A binder for this site has to cover a water-repelling patch while also satisfying the charged and polar groups beside it. The target is the small subunit of exodeoxyribonuclease 7 from Leuconostoc, whose helices set leucines, valines and phenylalanines next to lysines, glutamates and a glutamine.

Target sequence: MSETKTFEDKLQQLEGIVSELEKGDRPLETALADFQTGVGLVKELQGTLKHAEETLAKVMSDDDKLTDLELTND

The starting antibody Fv: VH: EVQLVQSGAEVKKPGESLKISCKGSGYMFTLYPIGWVRQMPGKGLEWMGYILSLIGDIRYSEKFKVQVTISADKSISTAYLQWSSLKASDTAMYYCARGSFGSGDLPTFDVWGQGTLVTVSS VL: DIVMTQTPLSLSVTPGQPASISCRSSQSLEDSDGYNYLHWYLQKPGQSPQLLIYEVSNRESGVPDRFSGSGSGTDFTLKISRVEAEDVGVYYCMQTIQLPLTFGQGTKVEIK

Here is the predicted structure of the unmutated complex.
Amino acid sequence: MSETKTFEDKLQQLEGIVSELEKGDRPLETALADFQTGVGLVKELQGTLKHAEETLAKVMSDDDKLTDLELTND
Amino acid sequence: EVQLVQSGAEVKKPGESLKISCKGSGYMFTLYPIGWVRQMPGKGLEWMGYILSLIGDIRYSEKFKVQVTISADKSISTAYLQWSSLKASDTAMYYCARGSFGSGDLPTFDVWGQGTLVTVSS
Amino acid sequence: DIVMTQTPLSLSVTPGQPASISCRSSQSLEDSDGYNYLHWYLQKPGQSPQLLIYEVSNRESGVPDRFSGSGSGTDFTLKISRVEAEDVGVYYCMQTIQLPLTFGQGTKVEIK
Repeated sequence: MSETKTFEDKLQQLEGIVSELEKGDRPLETALADFQTGVGLVKELQGTLKHAEETLAKVMSDDDKLTDLELTND
Repeated sequence: EVQLVQSGAEVKKPGESLKISCKGSGYMFTLYPIGWVRQMPGKGLEWMGYILSLIGDIRYSEKFKVQVTISADKSISTAYLQWSSLKASDTAMYYCARGSFGSGDLPTFDVWGQGTLVTVSS
Repeated sequence: DIVMTQTPLSLSVTPGQPASISCRSSQSLEDSDGYNYLHWYLQKPGQSPQLLIYEVSNRESGVPDRFSGSGSGTDFTLKISRVEAEDVGVYYCMQTIQLPLTFGQGTKVEIK
């Protein structure tokens, strides 16, 4: 799915930005722009991960309900 | 599954240093801010600051900026709040909380640690 | 700093009756994107705060639908349609439109 490619691409881009910022040898304006871009990527990646967390929690809750019902019906 | 576990309660004397911790598990720690919130005895909630550890984005409430240091160790998914010299007025409950961005650029706090009670008395 | 003012500061409610908490901000919490950055938390006795409602009216996962939020600009309201014993605690509004992030002073809800 293209979302999976987009997540990995964004993560790789973010890792590159972090690596460049850690070097500390860039002009202030460039470093600020990269920092702002990095924060934006974090927001996008976090949004994807939070959606996945919510989906997983829903599936696990449904499994618990089915297990409880099976035990009580015995 | 997503959990924040804080270090235990502390009893200290004025002038002593202290570093308390907040360990996150069950999620990608570096992609979520960790905020610190103070609650003085019988009082409300005060935001102290947050850290987004992946890119080193640390923001402080001006009230707390010179009083505490916020940091993190990404390798162990842990954020820290530390004082170089405690005062009796630092007696409070301190919470860490995971930041979640919504439609805006500043986080709300969707998962909270259990709190660390810090008591500073002579 | 944006000052968040809650009224009332204390509320005693008969079980099953509605409750309403007001939060007023010293500046608009509406950004140019049309969203309002006002959130509600509950701190039950002896517990950590928990997020109830984000961005005015969105219930966090697991929050009962008897909780609802409304408002815009500088005036916001949290309503509990039928207060239950488990709803006791201190309710806080919080803004995230600008730094520093600020909470209201809290509204203590008790059962009478």

The structures here are models, so every effect on binding is a prediction and none is a measurement. Numbering is sequential along each chain. Binder residues are marked VH or VL, and unmarked ones belong to the target. Each design is made from, and compared with, the best so far, called the parent sequence.

Do VH Y32N and G104N make the binder stick better? VH Tyr32 rests against Gln46 and hydrogen-bonds to Glu53 and the Lys50 backbone, while the VH Gly104 backbone bonds to Lys43.

Result: No, predicted binding is far worse. The model finds no reliable pose, so the contacts cannot tell us which replacement is responsible.

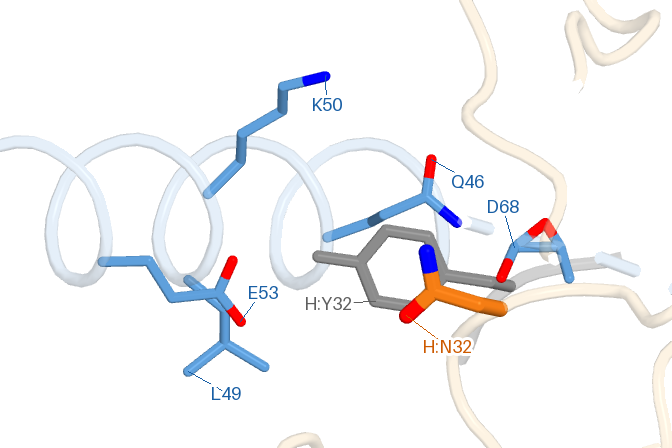
VH Y32N, with the old side chain in gray, the new one in orange, and target residues including Gln46, Lys50 and Glu53 in blue. The close-ups each come from a single predicted structure, whose polar contacts are dashed; the text counts only contacts that most of the models share.

True or false: VH S100V would outperform the parent sequence? The serine, in CDR-H3, hydrogen-bonds to Lys50.

Result: True, it is predicted to bind better and is carried forward. Valine only grazes Gln46 and Lys50, but VL Glu60 gains a salt bridge to Lys50. Removing the hydroxyl may free the lysine for a charged partner.

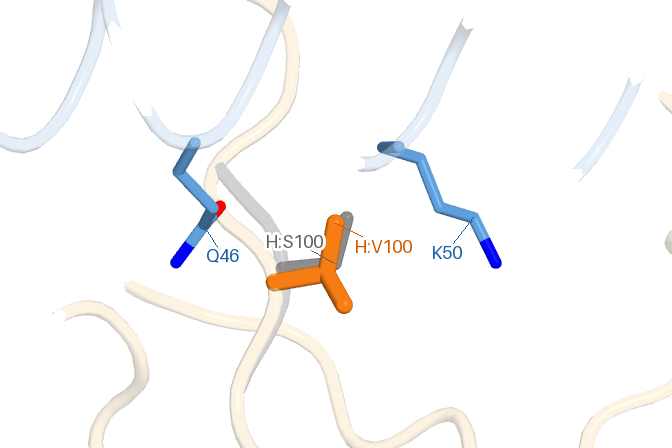
VH S100V beside target Gln46 and Lys50.

Are VH I55F and F101Y likely to harm binding? VH Ile55, in CDR-H2, touches Phe35 and Val39. VH Phe101 lies against Lys43, with a backbone hydrogen bond to Gln46.

Result: No, they are predicted to help, and both join the parent sequence. VH Phe55 meets Val18, Leu21, Phe35 and Gly38, although VH Leu31 and Leu52 lose some packing. The tyrosine keeps the old contacts. A ring spanning the hydrophobic patch plausibly explains the gain, but neither replacement is tested alone.

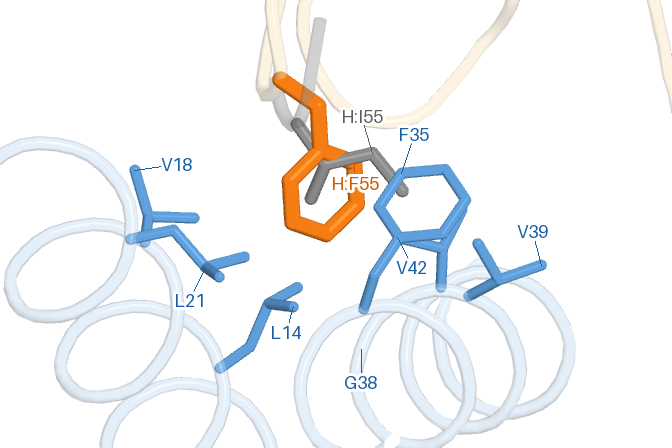
VH I55F among target Val18, Leu21, Phe35, Gly38 and their neighbors.

With VH G99Y and D110Y, would the complex be more or less stable? In CDR-H3, the glycine backbone bonds to Gln46 and the aspartate forms a salt bridge with Lys50.

Result: Much less stable, by prediction, with no dependable pose. Two bulky rings may crowd the loop, and one also removes a partner for Lys50.

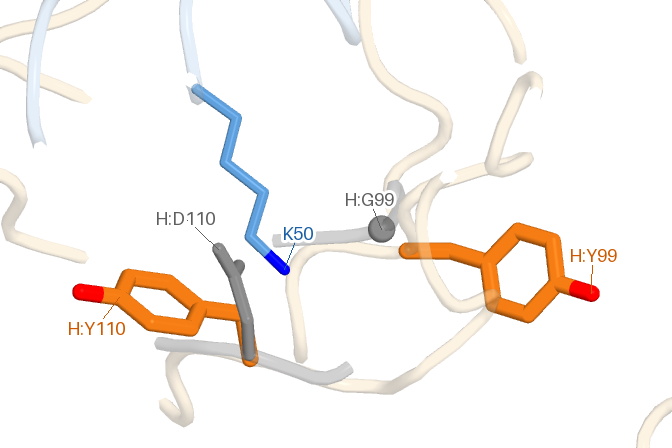
VH D110Y and G99Y with target Lys50.

Does VL E60Y make this a better binder? This CDR-L2 glutamate pairs with Lys50 but sits near the like-charged Glu54.

Result: No, a worse one in the model. Tyrosine finds no lasting contact, and the salt bridges from VH Asp110 to Lys50 and VH Arg98 to Glu53 also disappear. The glutamate seems to support a charge network worth more than any repulsion from Glu54.

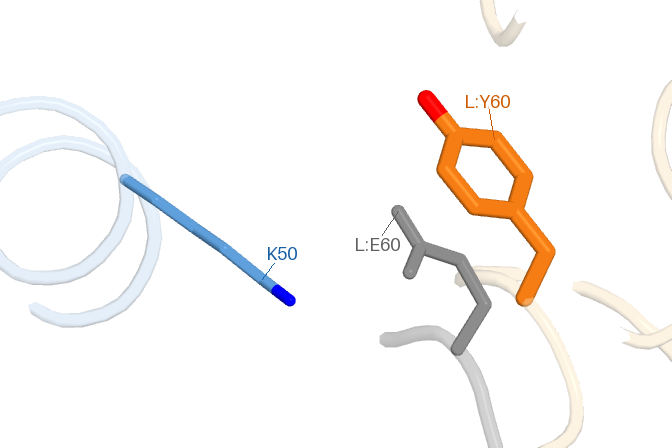
VL E60Y with target Lys50.

Would VH M28Q and L54W tighten the binder's hold? VH Met28, in CDR-H1, contacts Phe7, Leu11 and Leu49, and VH Leu54 sits against Leu14 and Val18.

Result: No, computed binding is much weaker. Glutamine keeps only Leu49. Tryptophan reaches Leu11, Leu14, Glu15 and Val18, while the framework salt bridge from VH Lys74 to Glu22 is lost. Reduced hydrophobic cover, a shift forced by the large ring, or both could be responsible.

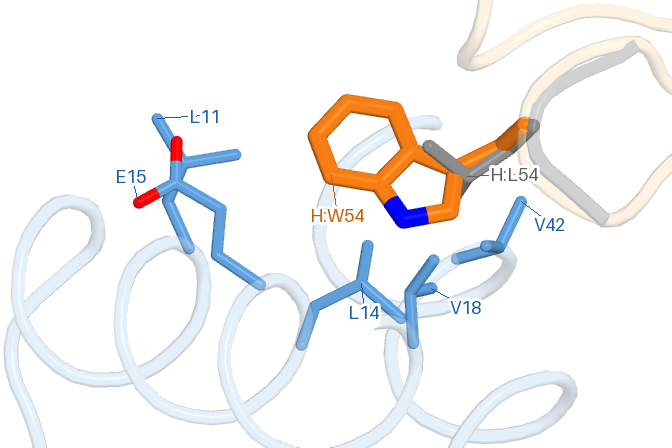
VH L54W with target Leu11, Leu14, Glu15 and Val18.

True or false: a design with VH L31I and D105W would beat the parent sequence? VH Leu31 bonds to Gln46 through its backbone, and VH Asp105 forms a salt bridge with Lys43.

Result: False, it is expected to underperform. Isoleucine keeps the bond and adds Val42 and Leu45, while tryptophan lies over Val39, Gly40 and Lys43. The added packing apparently fails to repay the lost salt bridges to Lys43 and, elsewhere, Glu22.

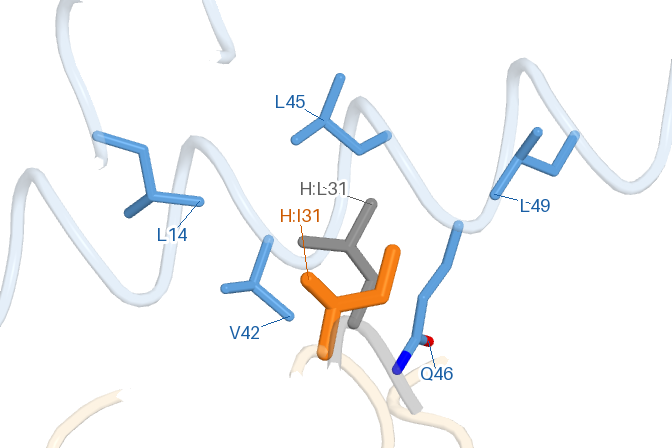
VH L31I near target Val42, Leu45 and Gln46.

Is pairing VH L31Y with Y101F likely to hurt? Both current residues make backbone hydrogen bonds to Gln46, and VH Tyr101 also leans on Lys43.

Result: Yes, the predicted harm is large. Both bonds survive, VH Tyr31 reaches Leu11, Leu14 and Leu49, and VH Phe101 touches Val42 and Lys43. VH Met28 loses Leu11, suggesting that the new tyrosine intrudes on it, though the missing hydroxyl at VH 101 could also matter.

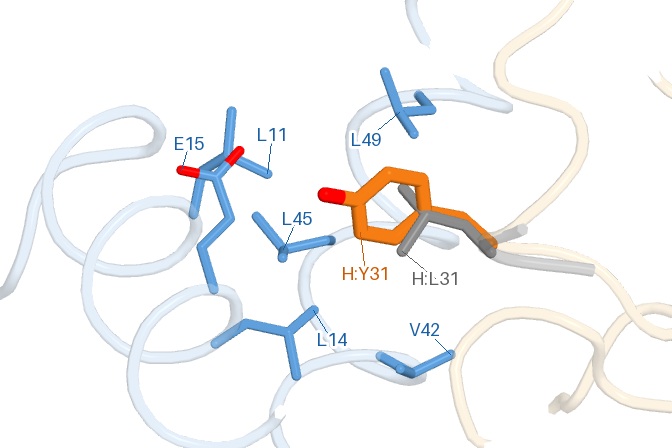
VH L31Y near target Leu11, Leu14 and Leu49.

Would VH Y27W and D105L leave the complex more or less stable? VH Tyr27 brushes Glu53, and VH Asp105 pairs with Lys43.

Result: Far less stable, as modeled. Tryptophan holds no steady contact, and leucine only skims Val39 and Lys43. The VH Arg98 and Asp110 salt bridges vanish too, so lost charge pairing is a likely cause.

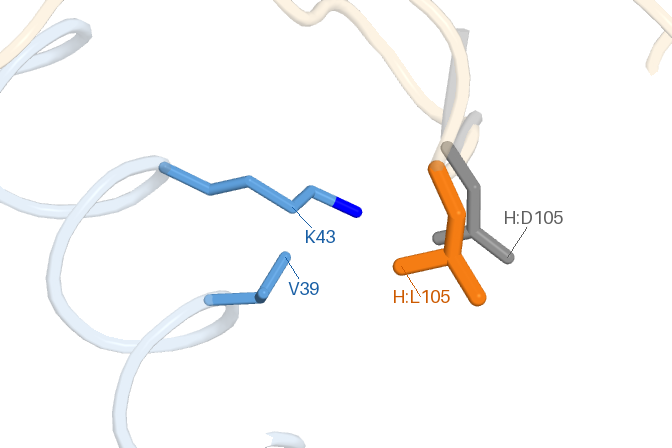
VH D105L beside target Val39 and Lys43.

Do VH L31G and L54V make a better binder? The first leucine bonds to Gln46 through its backbone, and the second contacts Leu14 and Val18.

Result: No, a far worse one by prediction, with no trustworthy pose. Glycine may loosen CDR-H1, but this design cannot separate the two replacements.

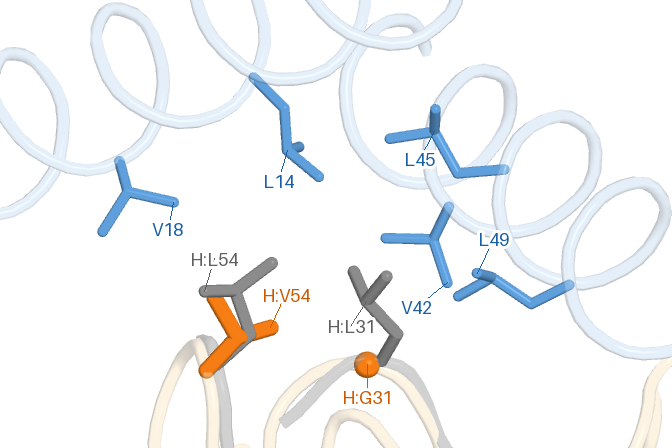
VH L31G and L54V laid onto the parent sequence's pose, with target Leu14, Val18, Val42, Leu45 and Leu49.

Does the binder stick better with VH V100S and G104E? VH Val100 rests on Gln46 in the parent sequence, and the VH Gly104 backbone bonds to Lys43.

Result: No, predicted binding drops sharply. Serine makes only glancing contact with Gln46 and Lys50, and glutamate hardly reaches Lys43, losing the backbone bond. VL Glu60 also loses Lys50, which fits the idea that valine at VH 100 favors that bridge.

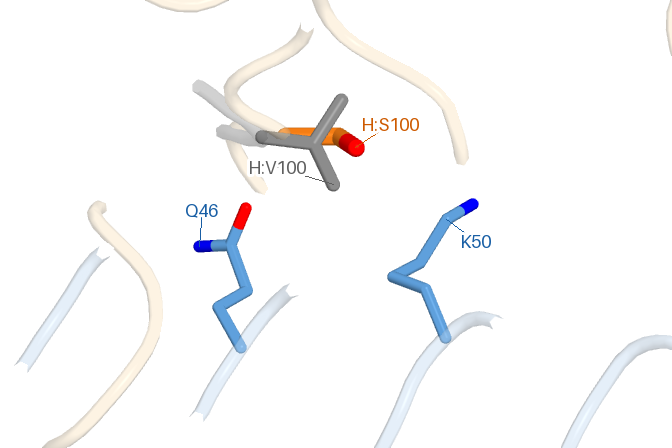
VH V100S beside target Gln46 and Lys50.

True or false: VH Y101W with VL S61T would outperform the parent sequence? The tyrosine lies against Lys43 with its backbone bonded to Gln46, and the serine grazes Glu54.

Result: False, the prediction is roughly a tie, and the parent sequence stays. Tryptophan keeps the old contacts and adds packing against Val42 and Gln46, while threonine still just grazes Glu54. VH 101 appears to have room for a larger ring, without clear benefit.

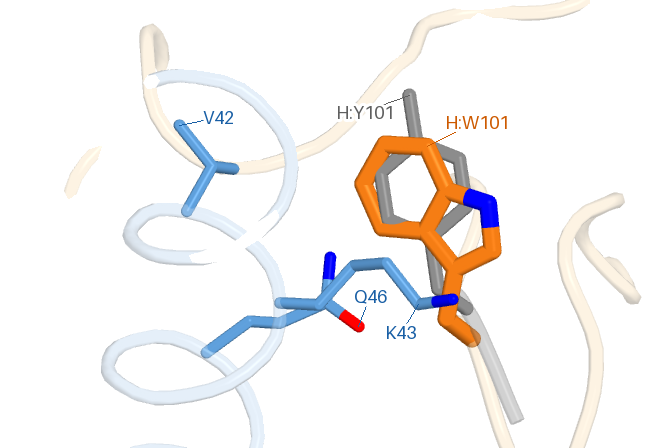
VH Y101W with target Val42, Lys43 and Gln46.

Is VH G104S likely to be harmful? The glycine's contact is a backbone hydrogen bond to Lys43.

Result: No, it is predicted to be about neutral and is not kept. Serine makes the same bond, presumably because a small side chain leaves the backbone undisturbed.

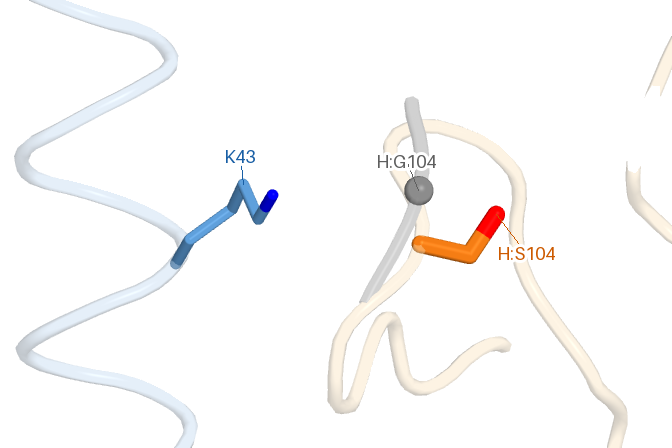
VH G104S beside target Lys43.

If VH D110W went in, would the complex gain or lose stability? The aspartate pairs with Lys50, close to the like-charged Glu53.

Result: It is predicted to lose a great deal. Tryptophan scarcely meets Lys50, and the VL Glu60 and VH Arg98 salt bridges break as well. As with VL E60Y, removing one acid seems to unravel the network.

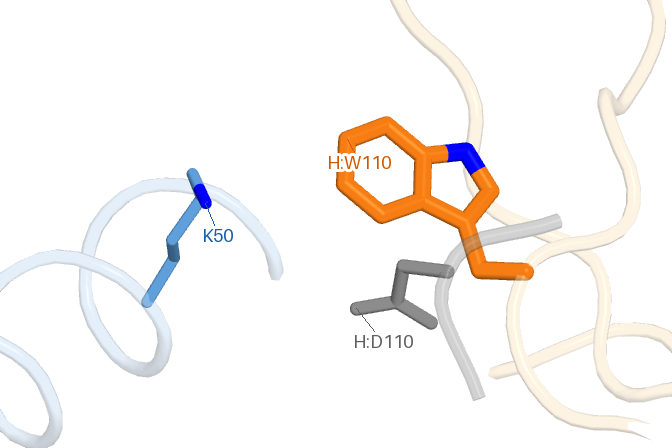
VH D110W beside target Lys50.

Do VH L54V and VL V56A improve the binder? VH Leu54 contacts Leu14 and Val18, while VL Val56, in CDR-L2, has no consistent target contact.

Result: Yes, predicted binding improves, and both are carried forward. The new valine lightly touches Leu14, Val18 and Val42, the alanine stays out of contact, and VH Leu52 regains Val42. A smaller residue may let CDR-H2 settle closer, though an indirect VL effect is possible. This also points to VH L31G as the likelier culprit in its earlier pairing with VH L54V.

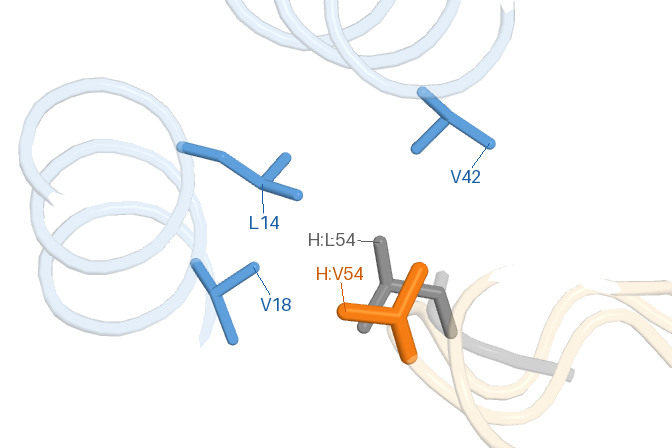
VH L54V with target Leu14, Val18 and Val42.

Would VH Y27F and V54W help the binder stick? The tyrosine brushes Glu53, and the valine sits lightly against Leu14, Val18 and Val42.

Result: No, modeled binding is far worse. Phenylalanine still brushes Glu53. Tryptophan again spreads over Leu11, Leu14, Glu15 and Val18, and again VH Lys74 loses Glu22. The repeat suggests too much bulk at VH 54, although both designs carry a second replacement.

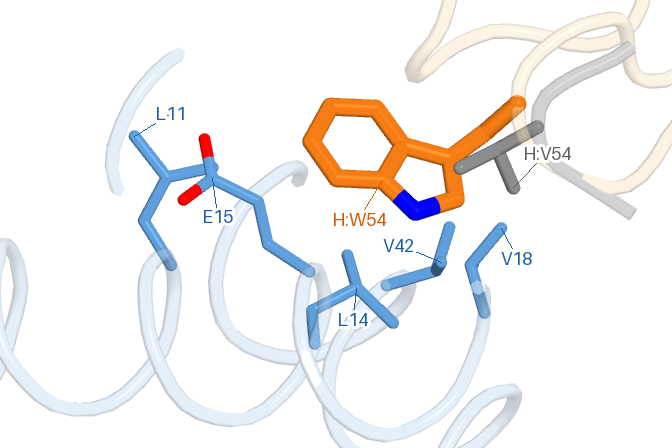
VH V54W with target Leu11, Leu14, Glu15 and Val18.

True or false: VH L31Q with Y101T would bind better than the parent sequence? Both positions hold Gln46 through their backbones, and the tyrosine also contacts Lys43.

Result: False, it is predicted to fall far short, and no convincing pose emerges. Trading a leucine and an aromatic ring for polar side chains may unsettle the loops around Gln46.

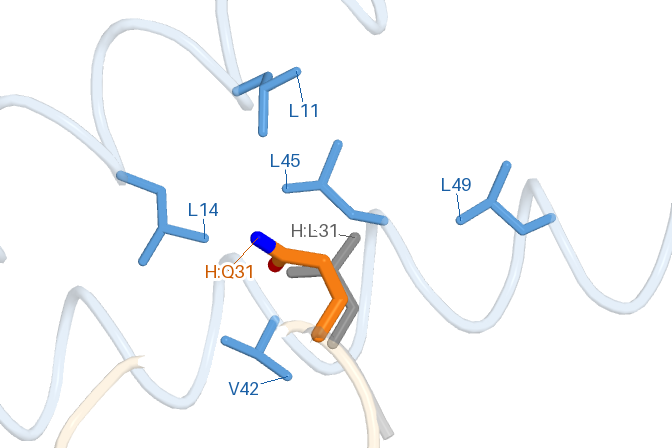
VH L31Q laid onto the parent sequence's pose, near target Val42, Leu45 and Leu49.

Are VH L52I and D105L likely to damage binding? VH Leu52 rests on Val42, and VH Asp105 pairs with Lys43.

Result: Yes, severely, according to the prediction. There is no reliable pose to inspect. Leucine cannot balance the charge of Lys43, and the altered branching at VH 52 may add to the cost.

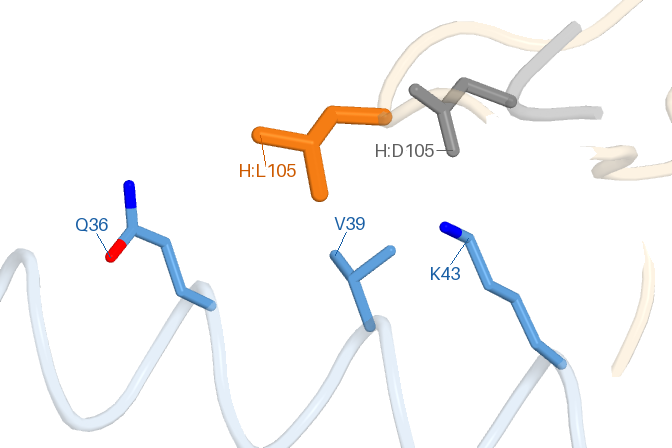
VH D105L with target Gln36, Val39 and Lys43.

The best design overall carries VH L54V, I55F, S100V and F101Y with VL V56A. It has a confidently modeled interface and is predicted to bind far better than the start.

Its sequence: VH: EVQLVQSGAEVKKPGESLKISCKGSGYMFTLYPIGWVRQMPGKGLEWMGYILSVFGDIRYSEKFKVQVTISADKSISTAYLQWSSLKASDTAMYYCARGVYGSGDLPTFDVWGQGTLVTVSS VL: DIVMTQTPLSLSVTPGQPASISCRSSQSLEDSDGYNYLHWYLQKPGQSPQLLIYEASNRESGVPDRFSGSGSGTDFTLKISRVEAEDVGVYYCMQTIQLPLTFGQGTKVEIK

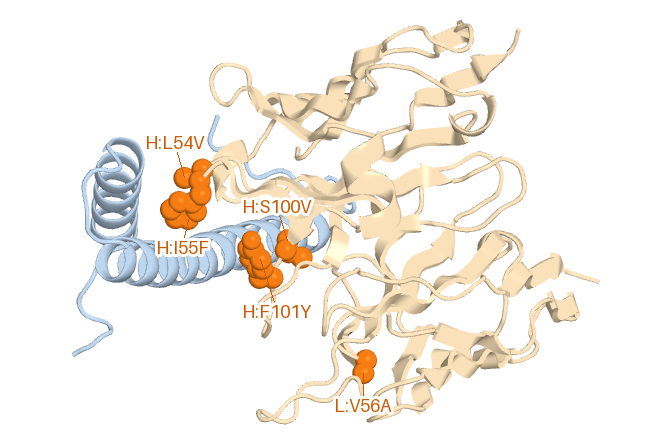
The final complex, with the target in pale blue, the binder in pale orange and side chains that differ from the start as orange spheres.

On the hydrophobic patch, the predictions favor an aromatic ring at VH 55, where phenylalanine spans from Leu14, Val18 and Leu21 across to Phe35, Val39 and Val42. Around it they favor modest nonpolar side chains: valine at VH 54, leucine at VH 31 and 52, and methionine at VH 28. Near Gln46, they favor VH Tyr32, VH Val100 and an aromatic at VH 101, with backbone hydrogen bonds from VH 31, 99 and 101. Glycine or serine at VH 104 preserves the backbone bond to Lys43.

The charged residues are best met with opposite charges. The clearest evidence is for VH Asp110 and VL Glu60 around Lys50, each tested alone. The best design also pairs VH Asp105 with Lys43, VH Arg98 with Glu53 and VH Lys74 with Glu22. The predictions argue against trading those acids for hydrophobic side chains and, less firmly because the replacements come in pairs, against tryptophan at VH 54 or replacing VH Leu31. In these models, extra packing does not make up for a broken salt bridge.